This review covers a nanobody aimed at an AlpA family transcriptional regulator from Chitinibacteraceae, a member of a family of small DNA-binding proteins. The sequence used may be a single domain of the full protein.

Target sequence: MTTCASFPAVATVTPAKTATPVDYLLRLQALRQQVGLSRSSIYAAIAAGTFPKPVRLGGNSVAWLQSEVSAWVSERIAERDQEVTRERA

Starting binder, a 121-residue nanobody: QVQLQESGGGLVQAGGSLRLSCAASGRIPSDAVMGWFRQAPGTEREFVAAILRSDGSTYYADSVKGRFTISIDKAKNTVYLQMNSLKPEDTAVYYCAAIYFDENDGLIEYWGQGTQVTVSS

Backbone model:
Amino acid sequence: MTTCASFPAVATVTPAKTATPVDYLLRLQALRQQVGLSRSSIYAAIAAGTFPKPVRLGGNSVAWLQSEVSAWVSERIAERDQEVTRERA
Amino acid sequence: QVQLQESGGGLVQAGGSLRLSCAASGRIPSDAVMGWFRQAPGTEREFVAAILRSDGSTYYADSVKGRFTISIDKAKNTVYLQMNSLKPEDTAVYYCAAIYFDENDGLIEYWGQGTQVTVSS
Repeated sequence: MTTCASFPAVATVTPAKTATPVDYLLRLQALRQQVGLSRSSIYAAIAAGTFPKPVRLGGNSVAWLQSEVSAWVSERIAERDQEVTRERA
Repeated sequence: QVQLQESGGGLVQAGGSLRLSCAASGRIPSDAVMGWFRQAPGTEREFVAAILRSDGSTYYADSVKGRFTISIDKAKNTVYLQMNSLKPEDTAVYYCAAIYFDENDGLIEYWGQGTQVTVSS
């Protein structure tokens, strides 16, 4: 297992272990397994603009880009980490 | 299959109040989102407020928070938007919407015809 240092003493990016990103389309059931939200919560967040909007596949069929869902998850993690910092005296 | 009819729009002076109603006919799932959107000329339709039919949870755009209140009367199948402290910037056509996913994961959106709200200074 290769440990990737984020930025060593020089500002060098270490690309060696990353594969080229491949974006995927997630249907609702797969999306829910990744984010743990109810259908109602997903509906509300999309309407309010706080969750990525789906792409249309044709007719009423929709799906979400894996990259956008992953970014949303990362934002949730960042908010948790900022909240912990804010709670310190 | 679902029809939404807005009412209650009109002309009002800045600082005034209006109450919009949206009567729904047809079958709306218990987990649907009901909401209000608005569109001023030359702009895209923007979110105003939403309420979950399942538990009554509410969501508001930052621009209306503290001034607008969404509510639902499930018995009348009617959603309300109480608009207080109105500003000229609130002038728009207001649309009621019902949004849910069907059993095939299709996104279903029903929209009303809209009601004009005009806030004069």

Numbering runs sequentially along each chain as shown, so binder positions do not follow an antibody numbering scheme.

The site on the target is mostly helical. Leu28, Arg39, Ser40, Tyr43, Ala44, Ala47 and Ala48 lie in helices, Arg56 and Val62 in strands, and Arg27, Asn60 and Trp64 in loops. It therefore mixes small nonpolar patches, two aromatic rings and several positive charges.

The starting binder meets it mainly through CDR3. Binder Phe101 packs among Leu28, Arg39, Tyr43 and Trp64, Leu107 pairs backbone to backbone with Asn60, and Glu109 forms a salt bridge with Arg56. In CDR1, Asp31 forms a salt bridge with Arg39. In CDR2, Leu52 rests on Ser40 and Tyr59 on Ala44. Framework residues Phe37 and Phe47 cover the alanines.

Everything here is computed, not measured: the structures are predicted, and each edit's effect is inferred from how well a structure prediction model rates the interface. Each candidate is compared with the baseline, the best design so far.

## Candidate 1: F101W

Carrying F101W, the binder is probably a weaker binder than the baseline, which stays unchanged. Phe101 of CDR3 sits against target Leu28, Arg39, Tyr43 and Trp64, and its backbone hydrogen-bonds to Arg39 and Tyr43. Trp101 keeps Leu28, Arg39 and Trp64 and adds Val62, but loses Tyr43. Its side chain now hydrogen-bonds to the backbone of Arg39. The larger ring may simply fit this pocket less well.

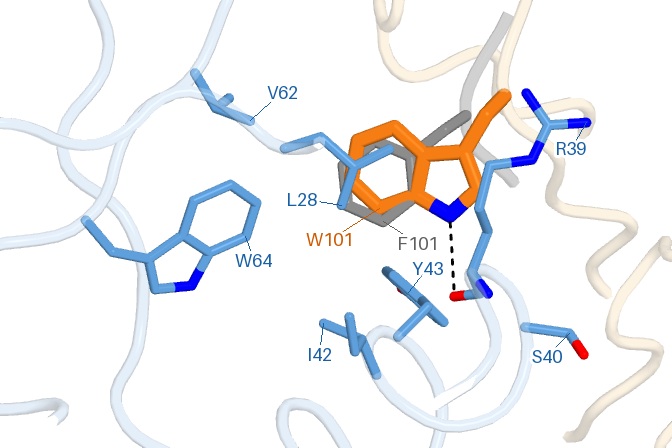
Close-up of F101W, with the old side chain in gray, the new one in orange and target residues Leu28, Arg39, Ser40, Ile42, Tyr43, Val62 and Trp64 in blue. These views use one predicted model apiece and draw its polar contacts as dashes; the text goes by what most predictions agree on, which may be fewer bonds.

## Candidate 2: L52P/R53V

If L52P/R53V were made, binding to the target would probably be compromised, so neither edit is kept. Both positions are in CDR2. Leu52 packs against target Ser40, and Pro52 does the same. Position 53 has no lasting contact with the target either as Arg or as Val. The contacts do not explain the predicted loss, and the pair does not show which edit is responsible.

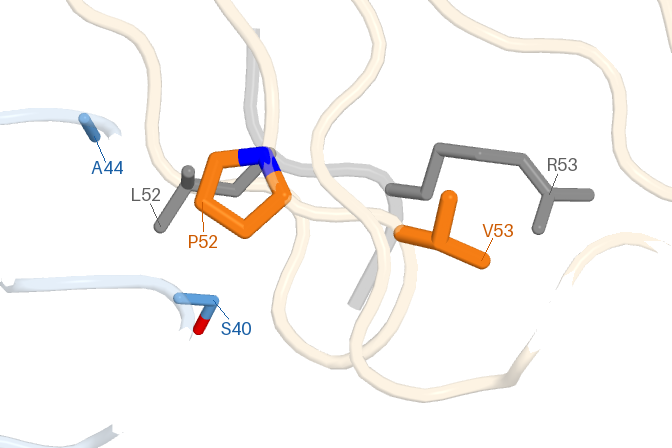
Close-up of L52P/R53V beside target residues Ser40 and Ala44.

## Candidate 3: I99G

The grip of the I99G variant on the target is predicted to tighten, and the edit is carried forward into a new baseline. Ile99, in CDR3, makes only marginal contact with target Tyr43, and Gly99 does no more. The change shows up nearby, where binder Glu109 now hydrogen-bonds to Tyr43 and packs against it. A plausible reading is that removing the bulky side chain relieves crowding beside the tyrosine.

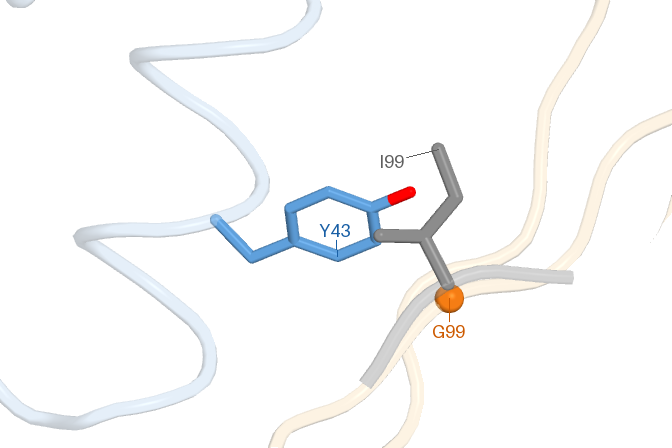
Close-up of I99G beside target residue Tyr43.

## Candidate 4: G99Y/E109A

By the model's reckoning, the G99Y/E109A variant is a far weaker binder than the baseline, which stands. Gly99 leaves space next to target Tyr43, and Glu109 hydrogen-bonds to and packs on that same residue. With both changed, the model no longer settles on a credible placement, so there are no new contacts to read. The edits put a large ring where there was none and remove an acid, and either could plausibly hurt. This candidate cannot separate them.

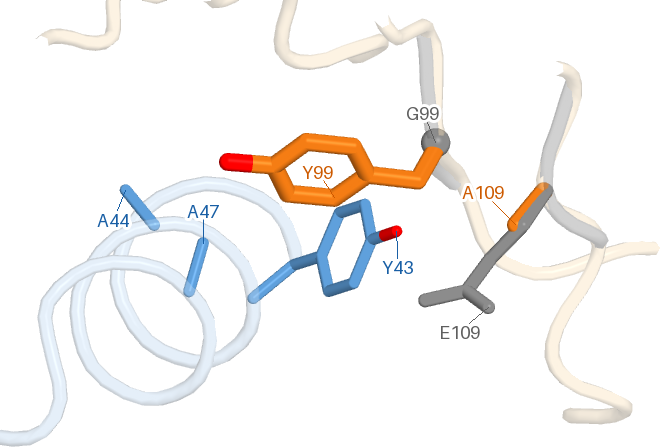
Close-up of G99Y/E109A, laid onto the earlier design's pose, beside target residues Tyr43, Ala44 and Ala47.

## Candidate 5: L52P

For binding to the target, L52P is predicted to be neutral, and it is not carried forward. Leu52 in CDR2 packs on target Ser40, and Pro52 keeps that contact. Both side chains are modest in size and nonpolar, which may be all this spot requires. The result also hints that R53V, or its combination with L52P, mattered in the earlier pair, although the baseline has changed since then.

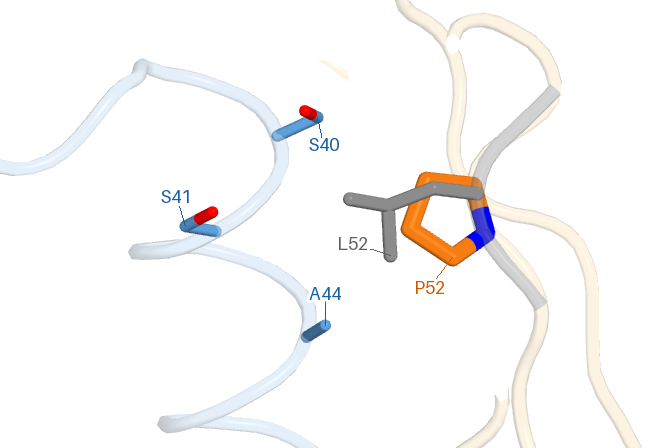
Close-up of L52P beside target residues Ser40, Ser41 and Ala44.

## Candidate 6: A98F/L107H

Carrying A98F/L107H, the binder is probably weaker than the baseline, and both edits are dropped. Position 98 has no lasting target contact before or after. Leu107 packs on target Tyr43 and Val62 and pairs through its backbone with Asn60. His107 keeps the backbone pairing and Tyr43, adds a hydrogen bond to Tyr43, and loses Val62. Elsewhere, binder Asp105 gains a salt bridge with Arg27, while Phe37 loses Ala47 and Glu109 loses its hydrogen bond to Tyr43. A polar ring probably suits Val62 less than leucine does, but A98F may share the blame.

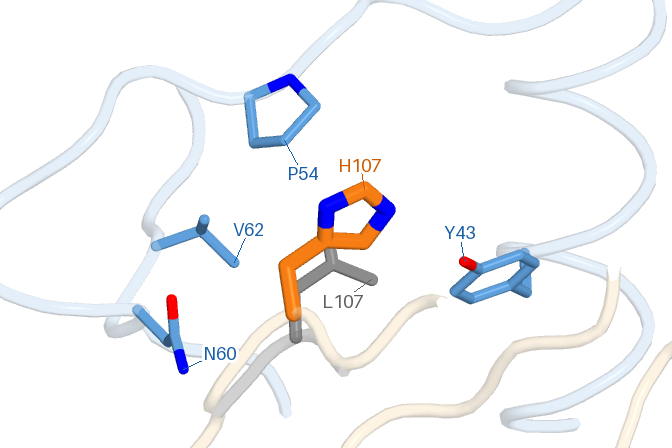
Close-up of L107H beside target residues Tyr43, Pro54, Asn60 and Val62.

## Candidate 7: I108F

If I108F were made, binding to the target would probably be badly compromised, and the baseline is unchanged. Ile108, near the end of CDR3, packs against target Asn60. With Phe108 the model finds no placement it trusts, so the new contacts are unknown. The likeliest explanation is size: the aromatic ring may be too large for the space isoleucine occupies.

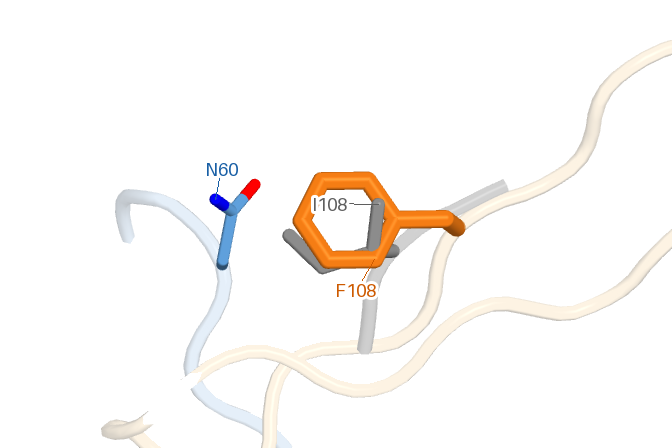
Close-up of I108F beside target residue Asn60.

## Candidate 8: F101S

The grip of the F101S variant on the target is predicted to loosen severely, and the edit is rejected. Phe101 packs on target Leu28, Arg39, Tyr43 and Trp64. Ser101 leaves the model without a dependable pose. Serine is small and polar, so it probably cannot fill the space that phenylalanine holds among these residues.

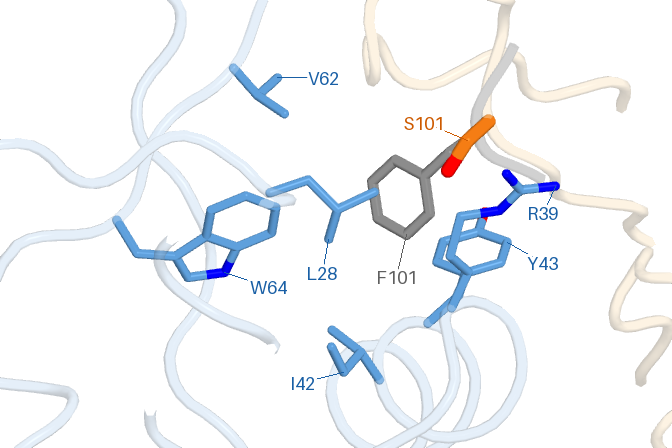
Close-up of F101S, laid onto the earlier design's pose, beside target residues Leu28, Arg39, Ile42, Tyr43, Val62 and Trp64.

## Candidate 9: Y100F/L107M

By the model's reckoning, the Y100F/L107M variant is a stronger binder than the baseline, and both edits are carried forward. Position 100 only grazes target Tyr43, as Tyr or as Phe. Met107 keeps Leu107's packing on Tyr43 and Val62 and its backbone pairing with Asn60, and it also reaches Ile46 and Pro54. The backbone of binder Ile108 gains a hydrogen bond to Tyr43, while Glu109 loses its contacts there. Methionine's long, nonpolar side chain seems well suited to this patch, though the two edits were not tested apart.

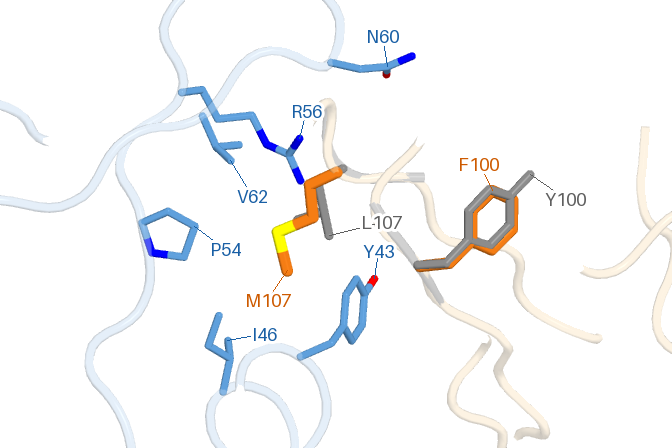
Close-up of Y100F/L107M beside target residues Tyr43, Ile46, Pro54, Arg56, Asn60 and Val62.

## Candidate 10: G99S

For binding to the target, G99S is predicted to be strongly detrimental, and Gly99 stays. Unlike glycine, Ser99 both hydrogen-bonds to and packs on target Tyr43, and binder Glu109 regains its own contacts with that residue. In exchange, Val33 loses Tyr43, Phe37 loses Ala47 and Phe101 loses Ile42. Even a small side chain may crowd this spot enough to disturb packing elsewhere.

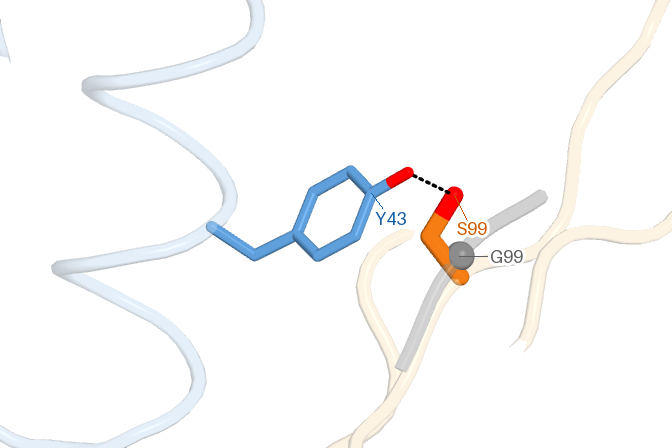
Close-up of G99S beside target residue Tyr43.

## Candidate 11: D102L

Carrying D102L, the binder is probably a weaker binder than the baseline, which is retained. Asp102 in CDR3 hydrogen-bonds to target Arg39 through its backbone, and Leu102 still does. The new side chain also packs on Asn60. Meanwhile Phe101 loses its backbone hydrogen bond to Arg39, and Ile108 loses Asn60. Removing a negative charge close to an arginine may also cost something, though no side-chain contact from Asp102 is seen.

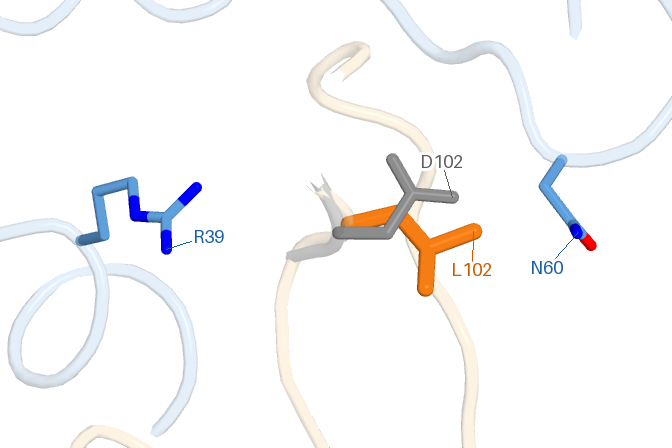
Close-up of D102L beside target residues Arg39 and Asn60.

## Candidate 12: L52P/F101V

If L52P/F101V were made, binding to the target would probably be severely compromised, and neither edit is kept. Leu52 packs on target Ser40. Phe101 packs on Leu28, Arg39, Ile42, Tyr43 and Trp64, with a backbone hydrogen bond to Arg39. The model offers no reliable pose for the pair. L52P alone was predicted neutral on an earlier baseline, so suspicion falls on F101V: valine is probably too small to fill the pocket.

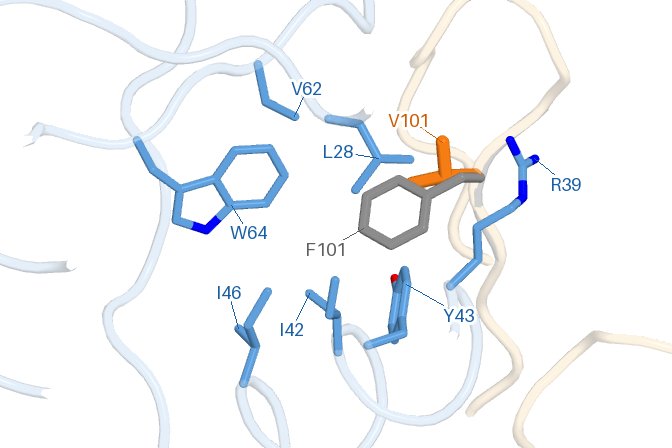
Close-up of F101V, laid onto the earlier design's pose, beside target residues Leu28, Arg39, Ile42, Tyr43, Ile46, Val62 and Trp64.

## Candidate 13: L52Y

The grip of the L52Y variant on the target is predicted to loosen markedly, so Leu52 stays. Tyr52 still packs on target Ser40 and adds a hydrogen bond to it, and binder Glu109 gains one to Tyr43. Within CDR3, however, Met107 loses Ile46 and the backbone of Ile108 loses its hydrogen bond to Tyr43. The bulkier side chain may shift the binder enough to upset those contacts.

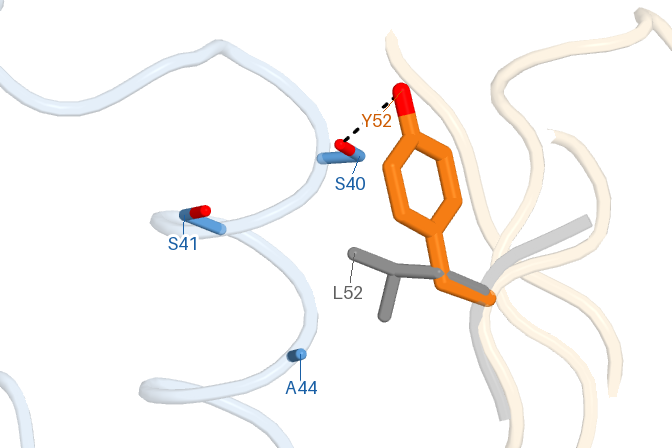
Close-up of L52Y beside target residues Ser40, Ser41 and Ala44.

## Candidate 14: D31E/Y59W

By the model's reckoning, the D31E/Y59W variant is about as good a binder as the baseline, and it is not carried forward. Glu31 in CDR1 keeps Asp31's salt bridge with target Arg39, and Trp59 in CDR2 packs on Ala44 as Tyr59 does. The one listed loss is Val33's contact with Ser40. Each edit preserves the main chemistry, acid for acid and aromatic for aromatic, which probably explains the small effect.

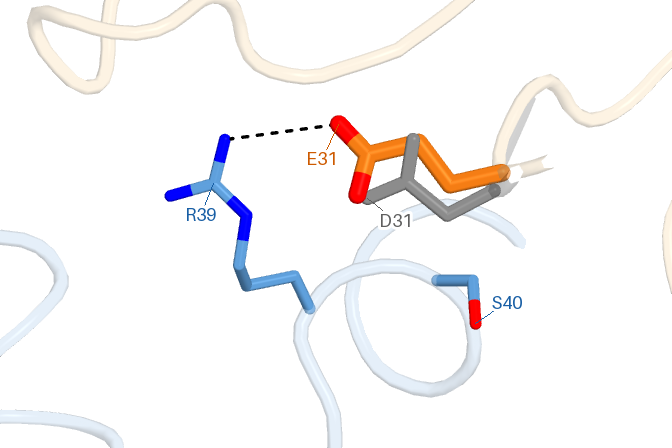
Close-up of D31E beside target residues Arg39 and Ser40.

## Candidate 15: F100S/G106Y

For binding to the target, F100S/G106Y is predicted to be detrimental, and the baseline stands. Position 100 grazes target Tyr43 with either residue. Gly106 makes slight contact with Asn60 and Ser61, while Tyr106 packs firmly on both. The added contact does not bring a better prediction, and the contacts do not say why or which edit matters more.

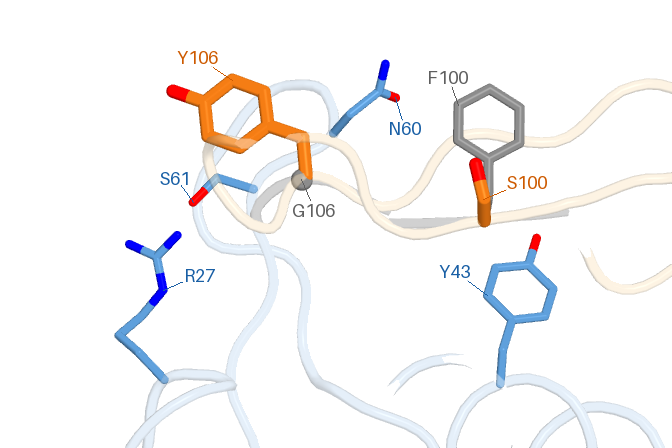
Close-up of F100S/G106Y beside target residues Arg27, Tyr43, Asn60 and Ser61.

## Candidate 16: G99N/G106L

Carrying G99N/G106L, the binder is probably a far weaker binder than the baseline, and both glycines remain. Asn99 packs on target Tyr43, Leu106 packs on Asn60 and Ser61, and Glu109 gains a hydrogen bond to Tyr43. Against that, Val33 loses Tyr43, Phe101 loses Ile42 and Met107 loses Ile46. Crowding at position 99 is a reasonable suspect, since G99S disturbed Val33 and Phe101 in the same way, but G106L may contribute.

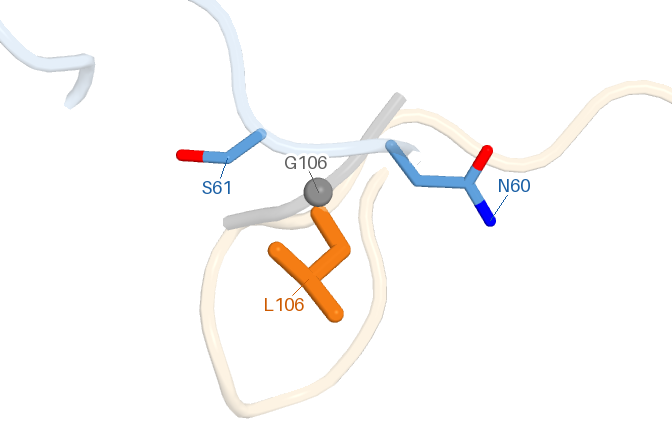
Close-up of G106L beside target residues Asn60 and Ser61.

## Candidate 17: F100Y/E103D

If F100Y/E103D were made, binding to the target would probably be untouched, and the baseline is kept. Tyr100 grazes target Tyr43 just as Phe100 does, and position 103 has no lasting contact as Glu or as Asp. Edits this mild, at positions that contribute so little contact, would be expected to change little.

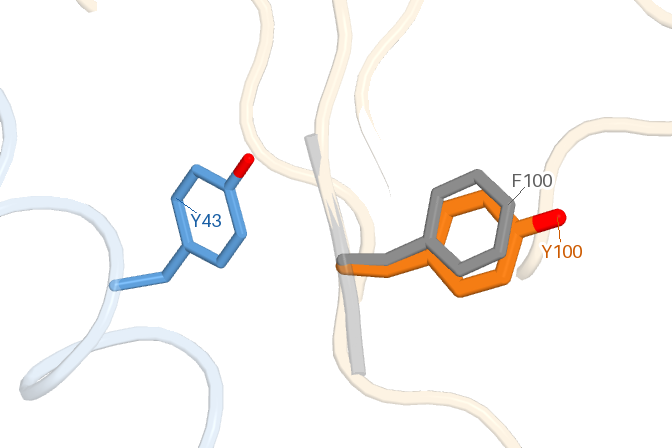
Close-up of F100Y beside target residue Tyr43.

## The resulting design

The best design overall carries I99G, Y100F and L107M, and is predicted to bind better than the starting binder.

Final binder: QVQLQESGGGLVQAGGSLRLSCAASGRIPSDAVMGWFRQAPGTEREFVAAILRSDGSTYYADSVKGRFTISIDKAKNTVYLQMNSLKPEDTAVYYCAAGFFDENDGMIEYWGQGTQVTVSS

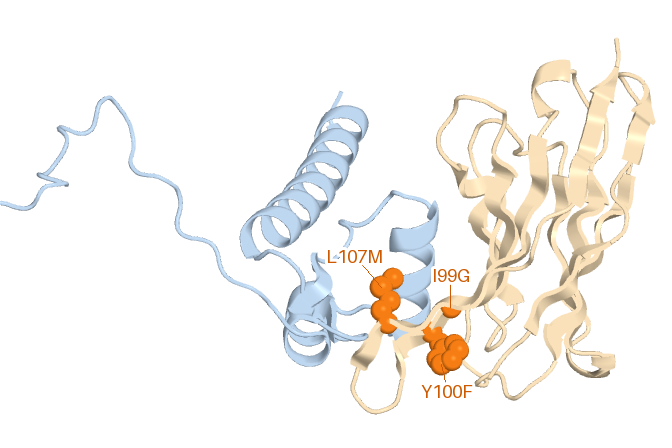
The whole final complex, with the target in pale blue, the binder in pale orange and the side chains that differ from the start as orange spheres.

## What this target wants from a binder

The predictions favor a CDR3 that fills the nonpolar parts of the site without crowding Tyr43. Position 101 carries much of the interface and calls for phenylalanine: Trp and Ser each score worse alone, and Val does so alongside L52P. Position 107 appears to want a flexible, nonpolar side chain that reaches Tyr43, Ile46, Pro54 and Val62. Methionine fits that description, although it arrived with Y100F, and histidine was tried only with A98F. Position 108 favors isoleucine over phenylalanine.

Position 99 is best left as glycine. Ile and Ser both fare worse there, as do Tyr and Asn in paired edits. Gly106 also looks worth keeping, with less certainty, because its replacements were never tested alone. At position 52, a compact nonpolar residue such as Leu or Pro suits Ser40 better than Tyr does.

Charge matters around the arginines. An acid at position 31 can pair with Arg39, and Glu109 can pair with Arg56, though its own importance was never isolated. Asp102 is also better kept than replaced with leucine. An aromatic residue at position 59 sits comfortably on Ala44.

The main thing to avoid is adding bulk just to gain a contact. G99S and L52Y each gain a hydrogen bond, yet both are predicted to bind far worse as packing elsewhere slips.